Mutational analysis of an antibody Fv against a bacterial DUF4154 domain-containing protein

The Fv covered a surface of the bacterial DUF4154 domain-containing protein made up of a loop and an adjacent hydrophobic helical face, bordered by charged residues. All structures and outcomes described here were computed, and none was measured.

Target: MTQRVFFFLLTLFSLLGAKEYDTIVMNIEAKLFPKIAILEENIAHNPSPYLNIIIVYKEPDYDAARNFKQKIESTYPDKIGKKKVIVSLTKFESLQIANMDALLVLSHELNELEMIALWANKNKIVTFTYEPAFLEYGFIASIYIGKTTKPYLNSQTIKKYNFVFDSYLLQLSKFKE

Starting Fv: VH: EVQLEQSGAELMKPGASVKISCKATGYTFTNYNIEWIKQRPGHSLEWIGEIIISDGEAYYNEKVKGKVTFTADASSNTAYMQLSSLTSEDSAVYYCARPDLSSSYWGQGTTLTVSS VL: DIELTQSPATLSVTPGDSVSLSCRASQSILSFLHWYQQKSHESPRLLIKYAKFLESGIPSRFSGSGSGTDFTLSINSVETEDFGVYFCQQDGPRPYTFGGGTKLDIK

Binder residues carry the prefix H: (heavy) or L: (light), and target residues carry none. Numbering is sequential along each chain and follows no antibody scheme.

In the starting model, H:Leu101 of CDR-H3 lay against Phe92, Met115, Ile116 and Trp119, while CDR-H1 met the loop at Gln96. The light chain followed the helix from Asn111 to Lys122 and extended to Tyr161.

1. L:I29V + L:R94Y ranked lower than the starting design, which remained the running best. Neither position, in CDR-L1 and CDR-L3 respectively, touched the target consistently before or after mutation. H:Ser102 lost contact with Phe92 and L:Lys49 with Met115, suggesting an indirect effect on how the Fv was seated.

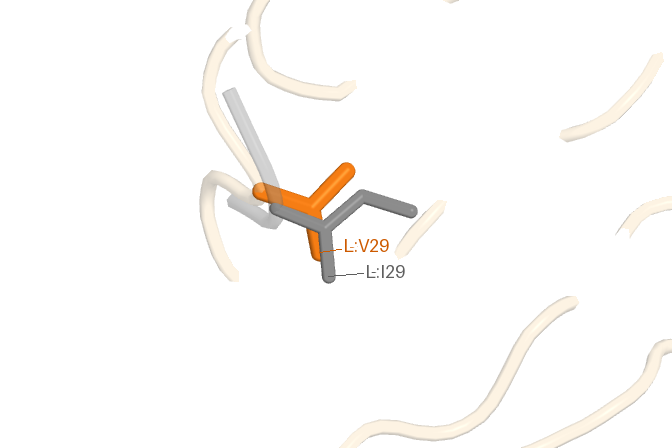
The L:I29V site, with no target residue near enough to draw; close-ups show the old side chain in gray, the new in orange and target residues in blue. Here and below, any dashes link polar atoms that lie close in one sampled model; the discussion ignores those that don't recur across predictions.

2. L:K52R + L:F53L was strongly disfavored by the calculation and was discarded. In CDR-L2, L:Lys52 had formed a salt bridge with Glu114, and L:Phe53 had rested on Asn111, Glu114 and Met115. Although both mutations were chemically conservative, the candidate could not be placed reliably on the target, so no new contacts were available to explain the result.

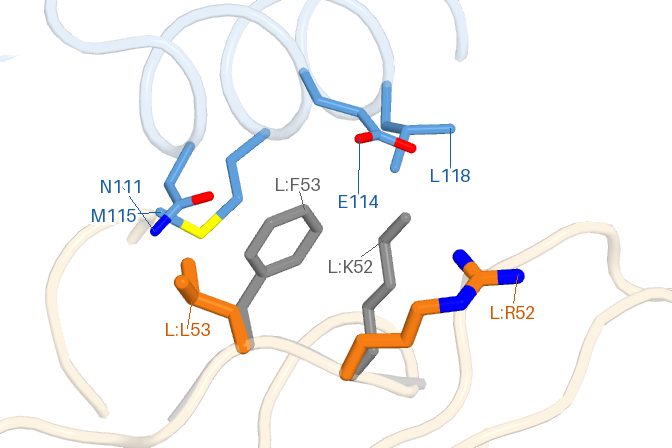
L:K52R + L:F53L superimposed on the earlier pose, beside Asn111, Glu114, Met115 and Leu118.

3. With H:N31G + L:L30D, the modelled interface improved, and this candidate became the running best. In CDR-H1, H:Asn31 had leaned on Gln96, whereas the glycine formed backbone-to-backbone hydrogen bonds with Ile97 and Ala98, perhaps because the missing side chain allowed a closer approach. In CDR-L1, L:Asp30 exchanged the leucine's contact with Tyr161 for a salt bridge to Lys160. Either gain could have outweighed the loss of H:Ser102 packing against Glu93.

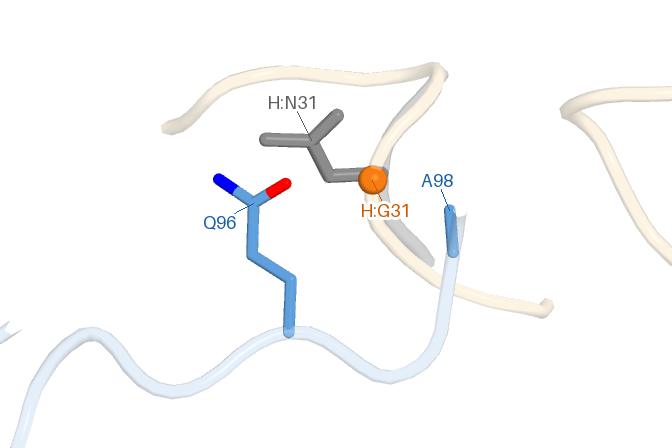
H:N31G beside Gln96 and Ala98.

4. H:D55T + L:F32Y was expected to enhance affinity and was carried forward. L:Tyr32 kept the phenylalanine's contacts with Leu118, Lys122 and Tyr161 and added hydrogen bonds to Tyr161 and the Leu118 backbone. L:Tyr96 also came to rest against Lys122. Position H:55 in CDR-H2 made no persistent contact in either form, so the new hydroxyl was the likelier cause, although it was not tested alone.

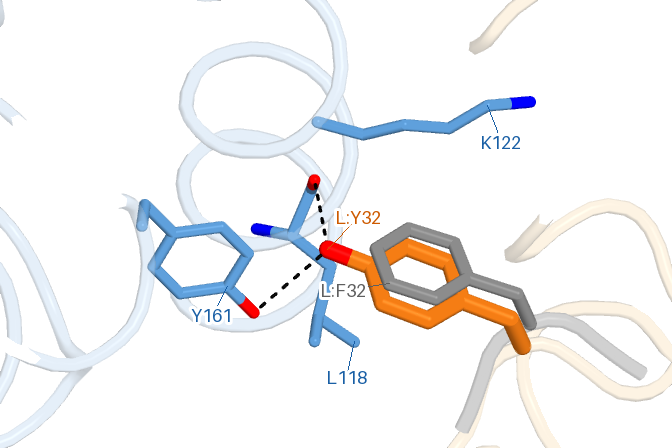
L:F32Y with Leu118, Lys122 and Tyr161.

5. H:T30N + L:F53L left the ranking essentially unchanged and was not retained. Both residues at H:30 only grazed Ala98. The smaller L:Leu53 still met Asn111 and Met115 but no longer reached Glu114. The bond from H:Gly31 to Ala98 and the packing of L:Tyr96 against Lys122 were also lost. Leucine was thus tolerated in this background, suggesting that it did not by itself account for candidate 2.

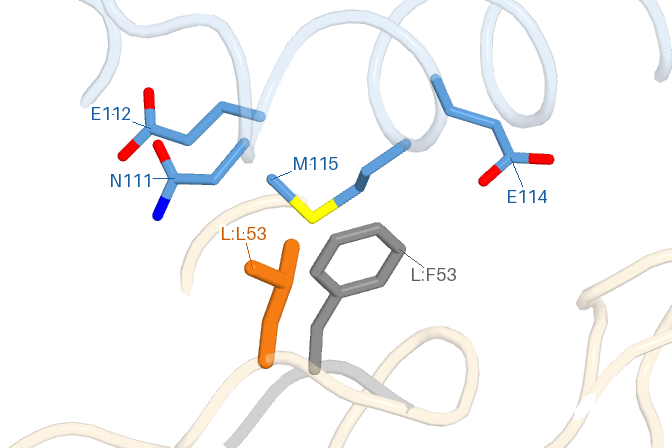
L:F53L with Asn111, Glu112, Glu114 and Met115.

6. L:D30Q + L:K52R was computed to be about neutral, and the running best stood. L:Gln30 replaced the salt bridge to Lys160 with a hydrogen bond to Tyr161, plausibly trading one polar contact for another. L:Arg52 preserved the salt bridge to Glu114, so either positive side chain appeared adequate here. Neither mutation from candidate 2 had therefore reproduced its large decline in the later background.

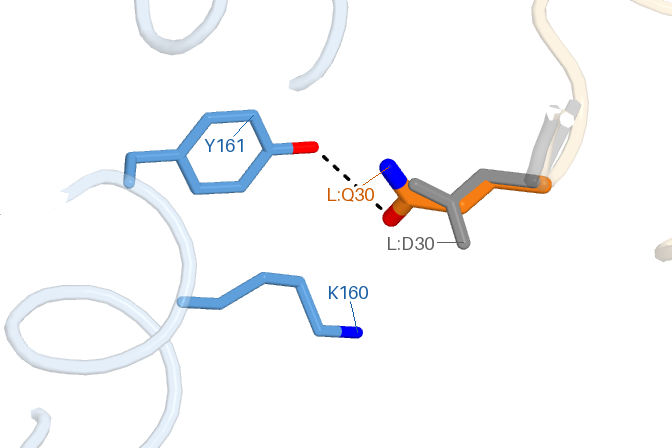
L:D30Q near Lys160 and Tyr161.

7. H:L101V + L:E55V ranked higher and became the running best. H:Val101 retained Phe92, Met115, Ile116 and Trp119 and also reached Leu95. H:Ser102 gained contact with Met115 and L:Tyr50 with Trp119, while L:Lys49 left Met115. The shorter, branched side chain may have let the surrounding loops settle against the hydrophobic patch. Position L:55 had no stable contact before or after, but an indirect benefit from removing its charge could not be excluded.

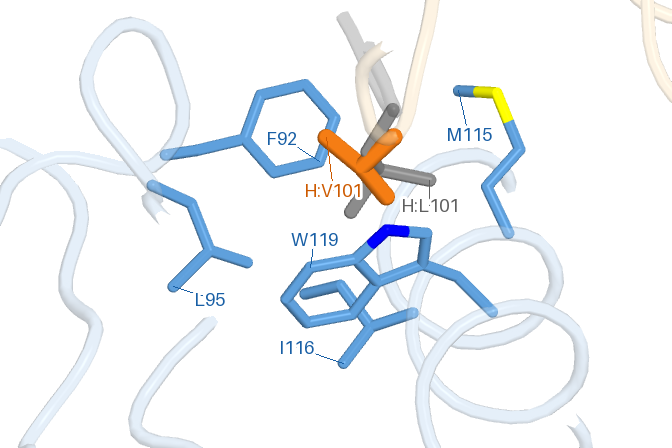
H:L101V among Phe92, Leu95, Met115, Ile116 and Trp119.

8. With H:T30H + H:Y32I, the modelled interface deteriorated, and both mutations were dropped. In the running best, H:Tyr32 lay against Leu95 and Gln96 and hydrogen-bonded to the backbone of Ser94 and Leu95. Isoleucine, lacking both ring and hydroxyl, merely brushed Gln96, and H:30 remained peripheral. Both H:Gly31 backbone bonds and the salt bridge from L:Asp91 to Lys122 also disappeared. Removal of the tyrosine was the more plausible cause.

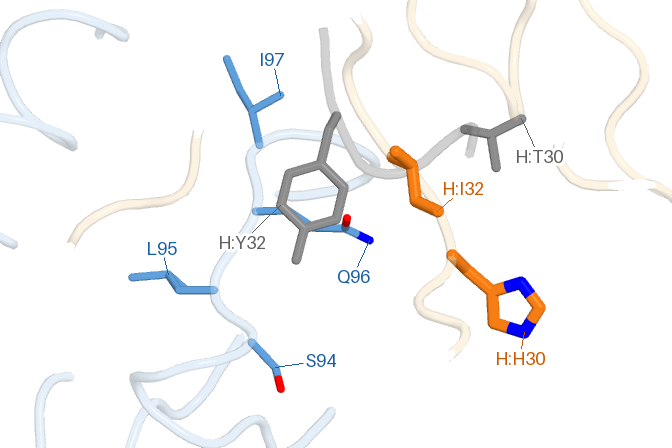
H:T30H + H:Y32I beside Ser94, Leu95, Gln96 and Ile97.

9. H:T28V + H:D100S ranked about level with the running best and was not adopted. Threonine and valine at H:28 each made only glancing contact with Gln96, and serine at H:100 gave up the aspartate's marginal contact with Trp119. Both positions appeared to contribute little.

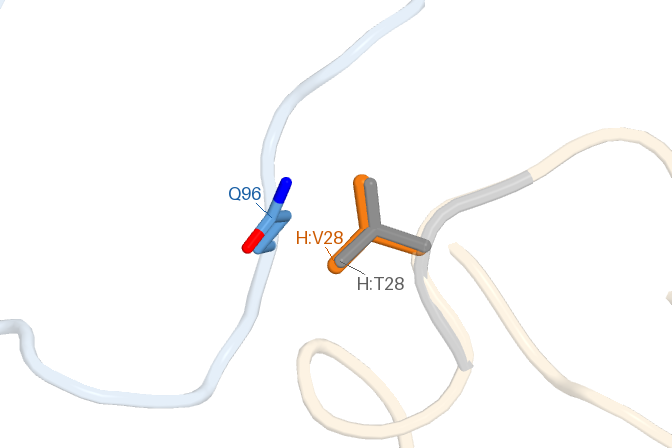
H:T28V near Gln96.

10. H:Y32T + L:F53R was expected to reduce affinity sharply and was set aside. H:Thr32 lost the tyrosine's hydrogen bonds and packing, leaving a faint contact with Ile97. L:Arg53 kept Asn111 and Met115 but lost Glu114, forming no salt bridge despite its complementary charge. Contacts with both loop and helix were diminished, and their contributions could not be separated.

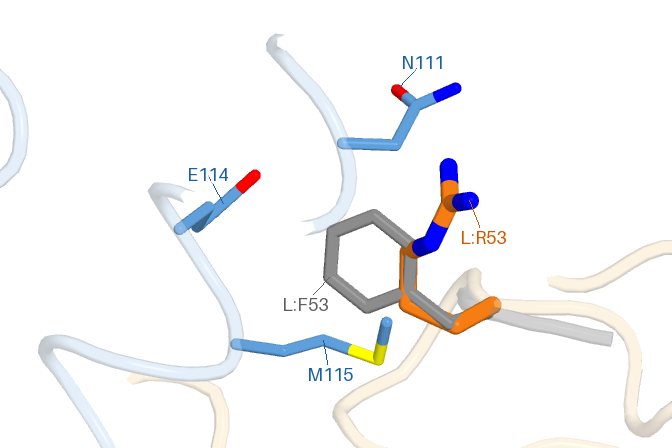
L:F53R with Asn111, Glu114 and Met115.

11. H:S54M + L:Y32W was computed to be unfavorable, leaving the running best in place. L:Trp32 still hydrogen-bonded to the Leu118 backbone and contacted Lys122 and Tyr161, but it lost the packing against Leu118 and the hydrogen bond to Tyr161. The bulkier indole may have fitted less well. Closer contact between H:Met54 and Ala98, and a new hydrogen bond from L:Asp30 to Tyr161, apparently did not compensate.

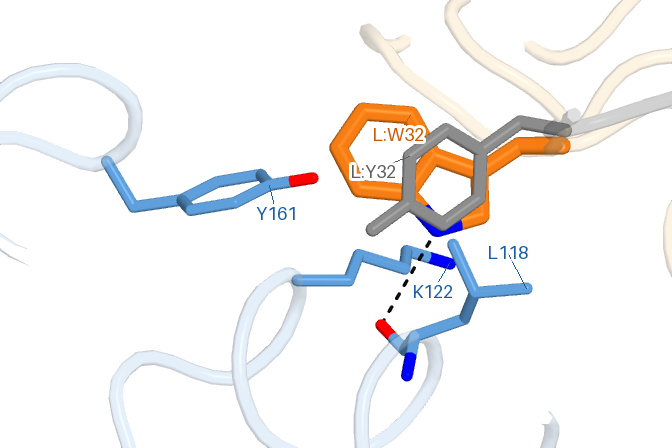
L:Y32W with Leu118, Lys122 and Tyr161.

12. H:S102M + L:Y32G ranked far lower and was not kept. H:Met102 contacted Phe92 and Met115, as serine had, whereas L:Gly32 lost all of the tyrosine's interactions. Packing also lapsed between L:Ser31 and Leu118, L:Phe53 and Glu114, and H:Tyr32 and Leu95. Removing the ring probably loosened the wider interface, although the larger methionine could have contributed.

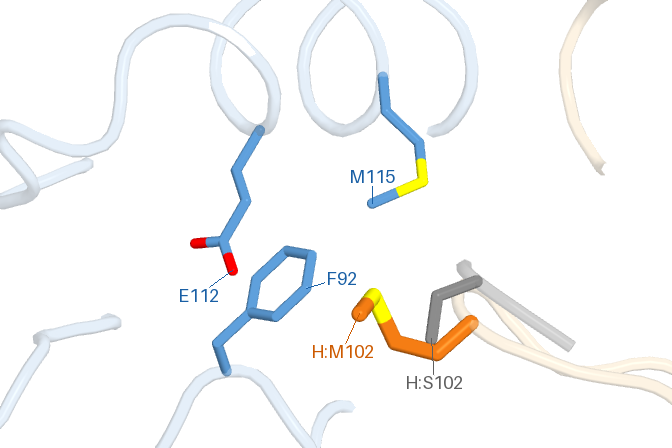
H:S102M beside Phe92, Glu112 and Met115.

13. The calculation showed no clear preference for or against L:Y50F + L:Y96Q, so the running best was retained. L:Phe50 covered Met115, Leu118 and Trp119 just as tyrosine had, suggesting that this hydroxyl was dispensable. L:Gln96 lost the tyrosine's hydrogen bond and packing with Lys122 at little apparent cost, possibly because L:Asp91 also engaged that lysine.

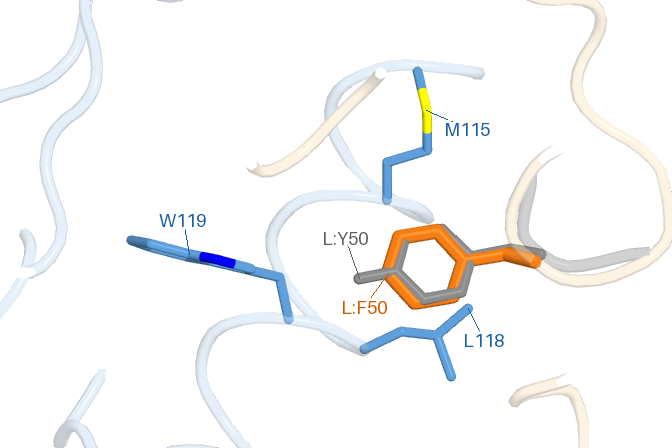
L:Y50F against Met115, Leu118 and Trp119.

14. H:Y32T + H:V101Y was disfavored by the calculation and was not carried forward. H:Thr32 again only skimmed Ile97. H:Tyr101 kept most of the valine's hydrophobic partners and added a hydrogen bond to Glu112, but it lost Leu95, and H:Ser102 lost Phe92. Because every candidate lacking H:Tyr32 ranked lower, the decline could not be assigned to the larger residue at H:101.

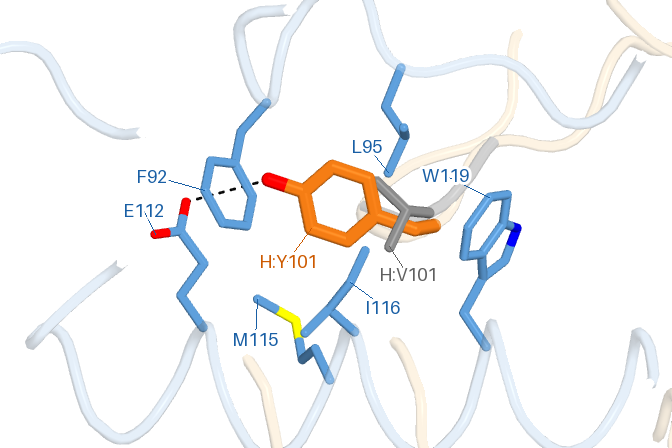
H:V101Y among Phe92, Leu95, Glu112, Met115, Ile116 and Trp119.

The best design overall was candidate 7, carrying H:N31G + H:D55T + H:L101V + L:L30D + L:F32Y + L:E55V. It ranked far higher than the starting Fv, and its interface was predicted with confidence.

Final Fv: VH: EVQLEQSGAELMKPGASVKISCKATGYTFTGYNIEWIKQRPGHSLEWIGEIIISTGEAYYNEKVKGKVTFTADASSNTAYMQLSSLTSEDSAVYYCARPDVSSSYWGQGTTLTVSS VL: DIELTQSPATLSVTPGDSVSLSCRASQSIDSYLHWYQQKSHESPRLLIKYAKFLVSGIPSRFSGSGSGTDFTLSINSVETEDFGVYFCQQDGPRPYTFGGGTKLDIK

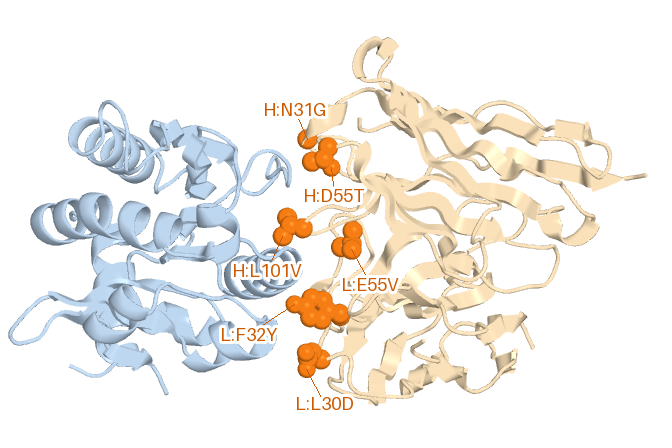
The final complex, with the target in pale blue, the binder in pale orange and side chains that differ from the start as orange spheres.

The predictions favored a hydrophobic centre flanked by hydrogen-bonding tyrosines, although all mutations were paired and individual roles remained inferences. At the centre, the preferred design had a compact valine at H:101 against Phe92, Leu95, Met115, Ile116 and Trp119, with an aromatic ring at L:50 alongside. On the loop side, the models favored tyrosine at H:32 and glycine at H:31, both bonding to the target backbone. On the other side, they favored tyrosine at L:32, against Leu118, Lys122 and Tyr161, over phenylalanine, tryptophan or glycine.

The rim was more permissive. It accommodated aspartate or glutamine at L:30, lysine or arginine at L:52 opposite Glu114, and phenylalanine or leucine at L:53, while L:Asp91, never varied, paired with Lys122. The predictions argued chiefly against replacing either H:Tyr32 or L:Tyr32. They also counselled caution over arginine at L:53, over combining L:K52R with L:F53L, and over assuming that positions without direct contacts, such as L:29 and L:94, can be changed freely.